# Minibinder swaps against a Rhynchospora helical-domain protein

The target is a bifunctional inhibitor/plant lipid transfer protein/seed storage helical domain-containing protein from Rhynchospora, or possibly one domain of it.

Target sequence: MSDESPERIRHKIPPGLKIPGAFKRLLVFCGPYIQAGGGEMEPNEFCCHGIKENMSPVICEFVPPFVEQIISMKKLVYVADKCGLPLAPGTKCGSYTVPPPLPSLGA

Starting binder: MSEKEAKEELIKVYEEVIKKMEEIVKEPKNFDKEEVEELLKELLMDLLDVAMDLVEENPELEKLFIEIYKEISKLQLKVIEAVKKYDKEKKEN

Modelled complex:
């Protein structure tokens, strides 16, 4: 038996429209570096402080669709890497999957 | 709260944030780096809290909030650069 009805759906904002606290703090510390659109920029110290306090694999497991309209997951992963918190290749962060490393290092 | 009232409140909070950030960009010598960081934390967290409450109750404001955040983010970068430039010049003097 389902409790879901069209009227309940329309009356409630789904959890995906909320910005989780960690993402709010990341926007505060890192806004220009992680915002959707534009190119990658190396983060400043203030942003990296925010990354170290708020970035974790757990926040990548549940990324509301609304967050991805504001934050580029690719840029977030890039910034985290520059701040010393690289995500392993193959890790998903929302819609973004960390690519494998370059296949060849031999010259 | 009506849609019109929620929109006006969101714009009001945005304009207050912009005004303070523009003060920093215009006169970076009046602020040190730590003051700017604390002020940005206060201003931006308050904006995001207010904005999310308004958008939750008024989903039609989602597009407006996205545009506001883009403008805030651009100005945030200007604040960062203005403070960085002043700190560099102060150390060289």
């Amino acid at each position: 038996m389902s409790d879901e009805s069209p009227e309940r759906i329309r009356h409630k904002i789904p959890p995906g429209l909320k910005i989780p606290g960690a993402f709010k703090r990341l926007l505060v510390f890192c806004g220009p570096y992680i915002q959707a659109g534009g190119g990658e920029m190396e983060p400043n110290e203030f942003c990296c402080h925010g990354i170290k306090e708020n970035m974790s694999p757990v926040i990548c497991e549940f990324v509301p669709p609304f967050v991805e309209q504001i934050i580029s997951m690719k840029k977030l992963v890039y910034v985290a890497d520059k701040c010393g918190l690289p995500l392993a290749p193959g890790t998903k962060c929302g819609s973004y999957t960390v690519p494998p490393p370059l296949p060849s290092l031999g010259a | 709260m009506s849609e019109k009232e929620a929109k006006e409140e969101l714009i009001k909070v945005y304009e207050e944030v912009i005004k303070k950030m523009e003060e920093i960009v215009k006169e970076p010598k009046n602020f040190d780096k730590e003051e700017v960081e604390e002020l940005l934390k206060e201003l931006l967290m308050d904006l995001l809290d207010v904005a999310m409450d308004l958008v939750e109750e008024n989903p039609e404001l989602e597009k407006l909030f996205i545009e506001i955040y883009k403008e805030i983010s651009k100005l945030q970068l200007k604040v960062i650069e203005a403070v960085k430039k002043y700190d560099k010049e102060k150390k060289e003097n």

All structures and binding outcomes here are computed predictions, not measurements.

## Along binder helices 2 and 3

In trial 1, p.Leu44Ala + p.Met52Asn sharply lowers predicted binding against the template, the current best design that each trial modifies. On helix 2, Leu44 rests on target Val28, and Met52 on target Ile19 and Phe66. The variant cannot be placed reliably. Shortening one side chain and making the other polar plausibly leaves these greasy surfaces poorly covered.

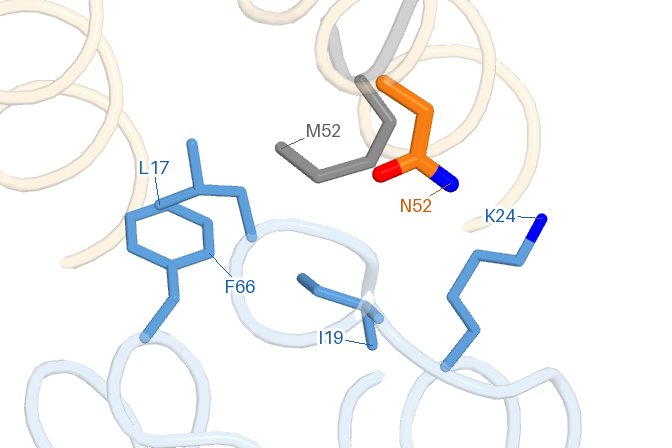
The p.Met52Asn swap, overlaid on the template's pose near target Ile19 and Phe66, with the old side chain gray, the new one orange and target residues blue. Each close-up shows one of several predicted models, with close polar atoms joined by dashes; the text counts only contacts that most of the models share.

Trial 2, p.Leu40Ala + p.Glu62Gly + p.Gln76Met, makes the modelled interaction much weaker, with no dependable pose. Leu40 only grazes target Val28, but Glu62 lies against target Phe66, and Gln76 meets target Pro32 and hydrogen-bonds to the Val28 backbone. Methionine cannot replace that bond, and glycine may loosen helix 3.

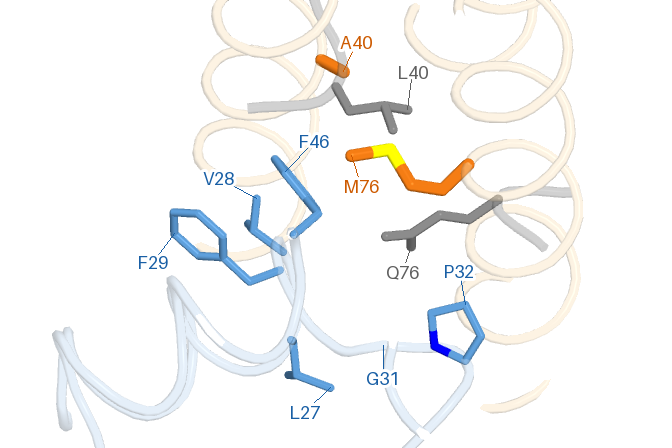
The p.Gln76Met and p.Leu40Ala swaps near target Val28, Pro32 and Phe46.

Trial 3 examines p.Glu37Lys + p.Glu62Arg + p.Tyr69Arg, and the result is a predicted loss in binding. Lys37 and Arg62 keep the contacts with target Phe46 and Phe66, respectively. Tyr69 on helix 3 sits against target Leu27 and Ile70, which Arg69 only brushes, suggesting that a charged group suits this nonpolar site poorly. The salt bridge from binder Lys33 to target Glu45 also disappears.

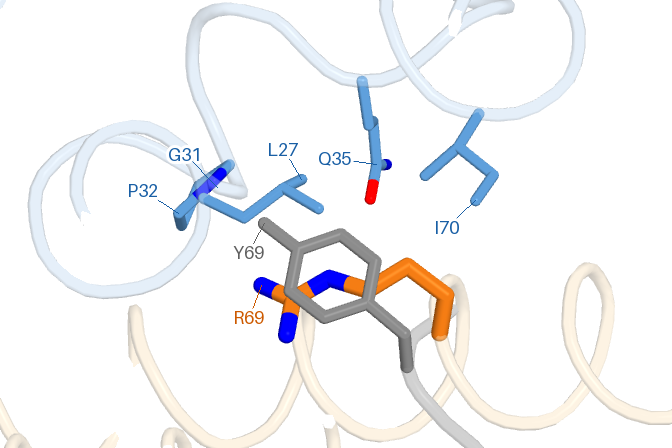
The p.Tyr69Arg swap beside target Leu27, Gln35 and Ile70.

For trial 4, p.Asp49Asn + p.Glu56His, predicted affinity is lower than the template's. Asp49 on helix 2 forms a salt bridge with target Lys24, which neutral asparagine reduces to a hydrogen bond. Position 56 trades a faint contact with target Lys18 for one with Leu17. Removing acids near target lysines is a likely cost.

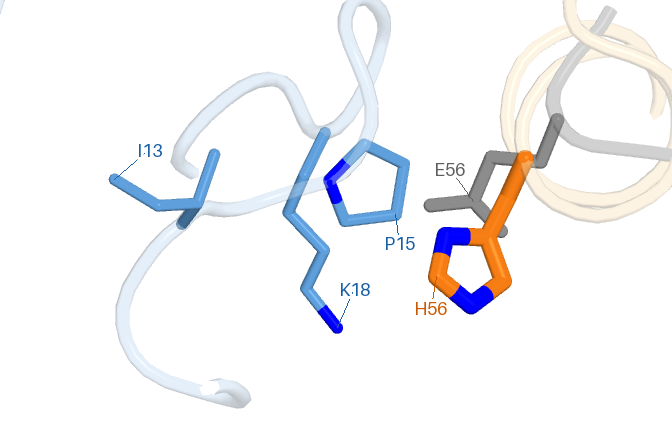
The p.Glu56His swap near target Ile13, Pro15 and Lys18.

## Helix 3, from target Phe66 to Pro32

In trial 5, p.Phe65Tyr + p.Gln76Thr greatly lowers predicted binding, and the complex has no trustworthy arrangement. Phe65 nestles against target Phe66 and Ile70, where an added hydroxyl may be hard to bury. Threonine favors helices less than glutamine and may be too short to reach target Val28 and Pro32.

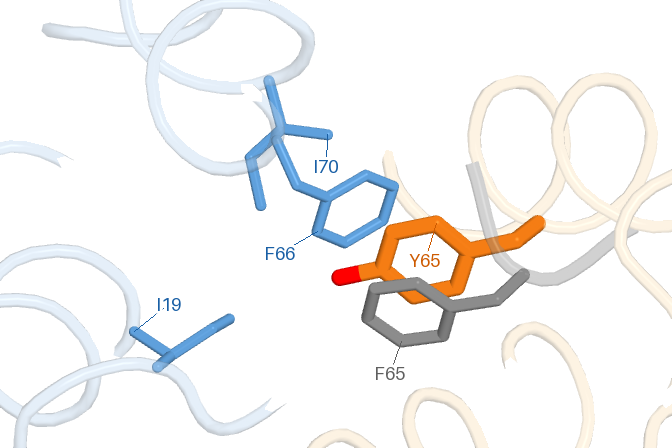
The p.Phe65Tyr swap beside target Ile19, Phe66 and Ile70.

Relative to the template, trial 6, p.Gln76His + p.Lys84Glu, makes the modelled interaction stronger. His76 gives up the bond to the target Val28 backbone but stays against Pro32, so that bond appears dispensable. A flat ring may suit the proline surface. Glu84 lightly touches target Asn44, where lysine had no lasting contact, and binder Ile80 now meets target Tyr33. Neither swap can be credited alone, and both enter the template.

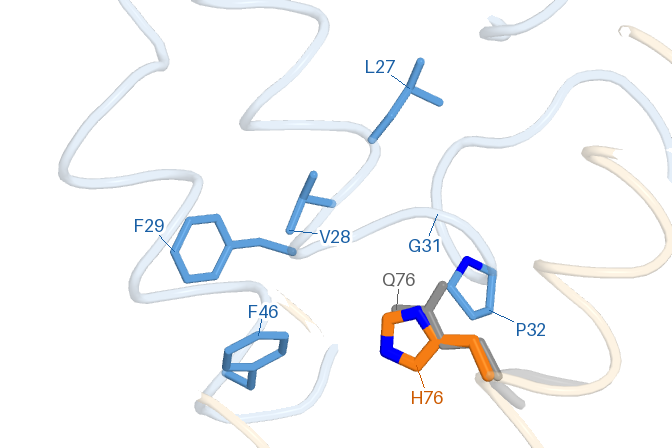
The p.Gln76His swap near target Val28, Pro32 and Phe46.

Trial 7 tests p.Leu77Glu + p.Lys90Gln and gives a large predicted loss in binding. Position 90 makes no persistent target contact either way. Glu77 still lies against target Pro32 and Met41, as leucine does, but probably pays for bringing a charge onto that nonpolar patch. The Lys33 bridge to target Glu45 is lost, as is a template hydrogen bond from Tyr69 to the target Leu27 backbone.

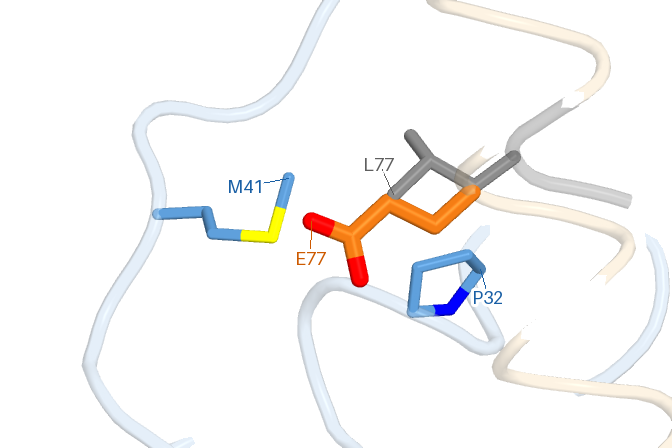
The p.Leu77Glu swap beside target Pro32 and Met41.

## Opposite target Leu27 and Val28

With p.Leu40Lys + p.Glu57Lys + p.Tyr69Arg in trial 8, predicted affinity is far lower, and the binder finds no reliable position. In the template, Leu40 leans on target Phe46, Tyr69 covers target Leu27 and Ile70, and Glu57 has no regular partner. Positive charges at the hydrophobic contacts are the likely problem, consistent with the earlier Arg69 variant.

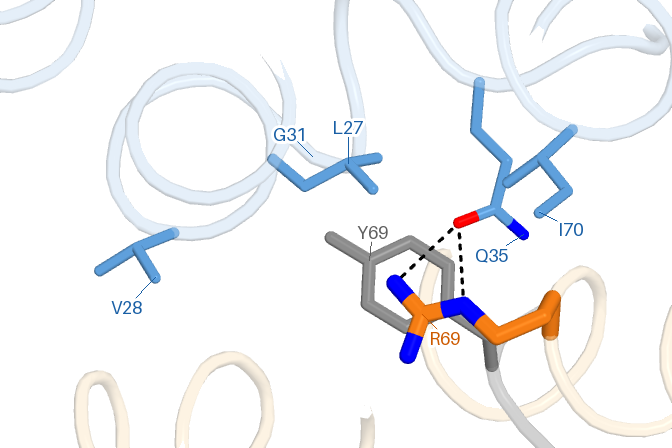
The p.Tyr69Arg swap near target Leu27, Val28 and Ile70.

In trial 9, p.Lys33Glu + p.Leu44Tyr + p.Leu48Val strongly lowers predicted binding. Glu33 loses the salt bridge to target Glu45 and may repel it. Tyr44 still meets target Val28, while Val48 keeps target Lys24 and adds Leu27, though binder Met45 slips off Lys24. The charge reversal is the clearest suspect, but altered bulk along helix 2 may also matter.

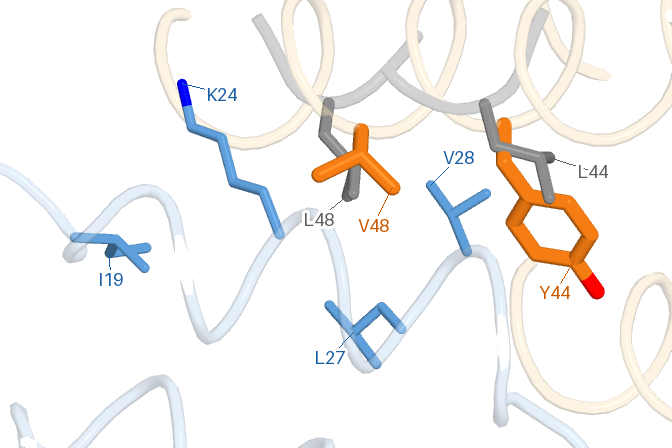
The p.Leu48Val and p.Leu44Tyr swaps near target Lys24, Leu27 and Val28.

Trial 10, p.Met52Thr + p.Tyr69Ile + p.Ile80Val, makes the modelled interaction stronger than the template's. Thr52 keeps target Ile19 but releases Phe66. Ile69 keeps target Ile70 but loses Leu27, including the backbone bond. Val80 leaves target Tyr33 and skims Asn44.

Elsewhere, binder Val55 gains target Phe66, Phe65 gains target Ile19 and Ser73 gains target Pro32, while Lys41 leaves target Val28. Smaller side chains may let the helices settle closer. Isoleucine stays nonpolar, unlike Arg69, and threonine offers a methyl group that Asn52 lacks. The swaps are not separated, and all three are carried forward.

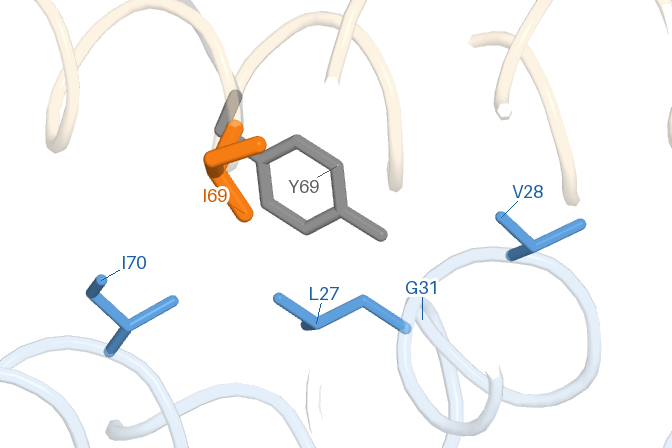
The p.Tyr69Ile swap beside target Leu27 and Ile70.

## Around target Pro32 and Lys18

Trial 11 examines p.Ser73Leu + p.Lys90Gln, with a predicted loss in binding. Position 90 again stays out of the interface. Ser73 on helix 3 sits against target Pro32, whereas leucine reaches Leu27, Gly31 and Gln35 instead. Binder Leu40 loses target Phe46, and Val55 loses target Lys18 and Phe66, suggesting that the extra bulk shifts the binder.

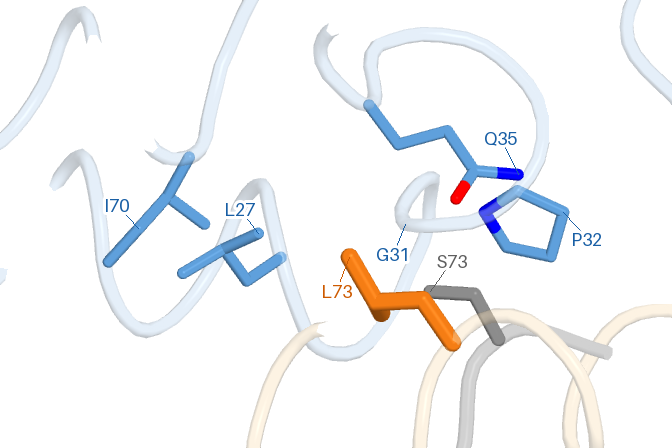
The p.Ser73Leu swap near target Leu27, Gly31, Pro32 and Gln35.

For trial 12, p.Glu8Lys + p.Leu77Glu, predicted affinity is lower. Position 8 on helix 1 does not engage the target, which points toward the charge that Glu77 again places against target Pro32 and Met41. Binder Ser73 also comes off Pro32, and Val55 off target Phe66.

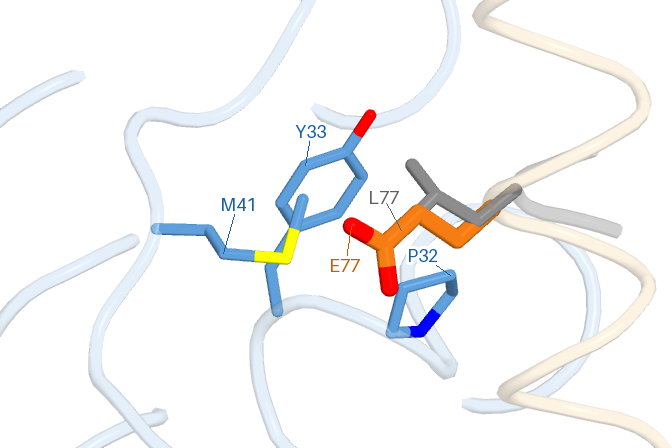
The p.Leu77Glu swap near target Pro32, Tyr33 and Met41.

In trial 13, p.Val55Arg + p.Leu77Glu sharply lowers predicted binding. Val55 on helix 2 touches target Lys18 and Phe66, but arginine keeps only Phe66. Glu77 holds target Pro32 and loses Met41. Binder Glu62 exchanges its salt bridge with target Lys18 for a hydrogen bond to Gln69. The drop exceeds that in trial 12, perhaps because arginine repels Lys18.

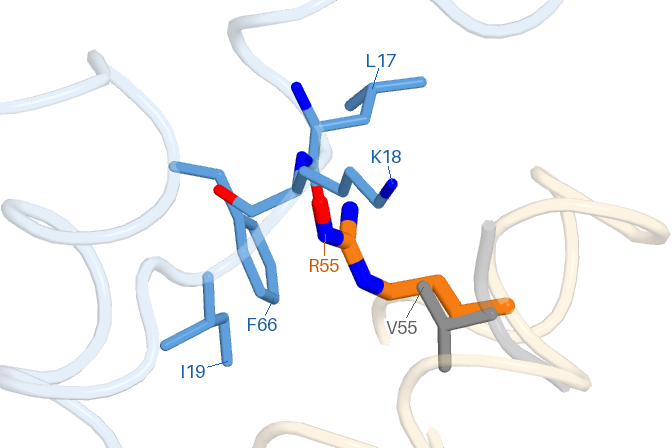
The p.Val55Arg swap beside target Lys18, Ile19 and Phe66.

Trial 14, p.Val25Ile + p.Val55Arg + p.Leu77Glu, makes the modelled interaction much weaker and yields no credible pose. Val25 on helix 1 has no stable target contact in the template. The new charges facing target Lys18 and Pro32 are therefore the likelier cause.

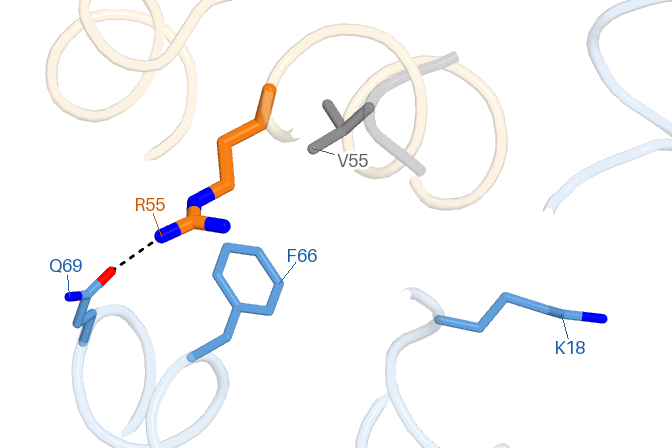
The p.Val55Arg swap near target Lys18, Phe66 and Gln69.

Trial 15 tests p.Ser73Leu + p.His76Met, and the result is a large predicted loss in binding. Leu73 again moves from target Pro32 to Leu27, Gly31 and Gln35. In this template His76 spans target Pro32 and Phe46, while methionine keeps only Pro32. Binder Glu84 gains a hydrogen bond to target Asn44, but the Lys33 bridge to target Glu45 breaks. The steeper fall than in trial 11 suggests that the histidine ring matters.

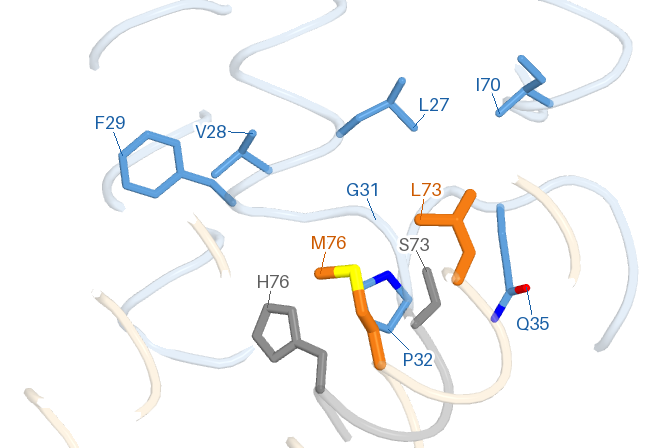
The p.Ser73Leu and p.His76Met swaps near target Leu27, Pro32 and Gln35.

With p.Glu27Asn + p.Val55Arg + p.Leu77Glu in trial 16, predicted affinity is far lower. Binder position 27 lies in a loop and makes no consistent contact. Arg55 again keeps only target Phe66, and Glu77 leaves target Pro32 and merely grazes Met41. Binder Glu56 and Glu62 lose their polar bonds to target Lys18, which fits a disruptive positive charge nearby.

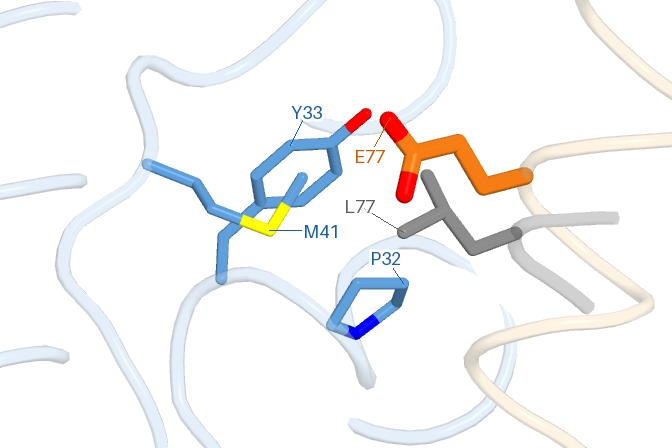
The p.Leu77Glu swap with target Pro32, Tyr33 and Met41.

## The resulting interface

The best design is the trial 10 template, which carries p.Met52Thr + p.Tyr69Ile + p.Gln76His + p.Ile80Val + p.Lys84Glu. Its interface is confidently modelled, and its predicted binding is far better than the starting binder's.

Final binder: MSEKEAKEELIKVYEEVIKKMEEIVKEPKNFDKEEVEELLKELLMDLLDVATDLVEENPELEKLFIEIIKEISKLHLKVVEAVEKYDKEKKEN

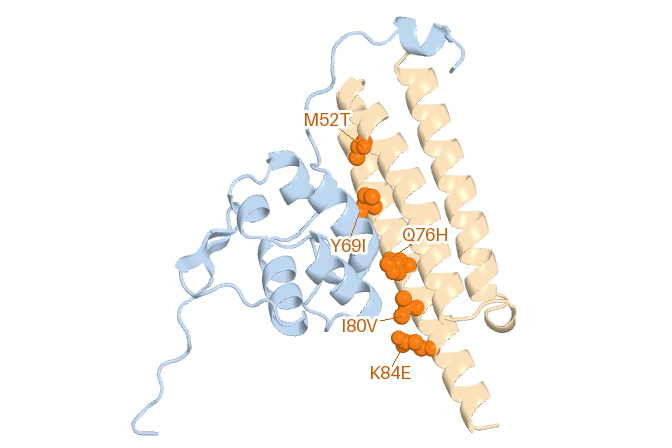
The whole final complex, with the target pale blue, the binder pale orange and side chains that differ from the start as orange spheres.

The predictions favor a largely nonpolar face on binder helices 2 and 3. Leu40 covers target Phe46, Leu44 and Met45 cover Val28, and Leu77 covers Pro32 and Met41. Val55, Phe65, Ile66 and Ile69 share the target patch formed by Ile19, Phe66 and Ile70. Compact side chains are favored at binder positions 52, 69 and 73, and histidine at 76, between target Pro32 and Phe46.

Around this face, the predictions favor complementary charges: binder Lys33 for target Glu45, Asp49 for target Lys24, and Glu56 and Glu62 for target Lys18. They argue against removing those charges, adding charge at binder positions 40, 55, 69 or 77, or placing leucine at 73. Every trial combines swaps, so each single-position preference remains an inference.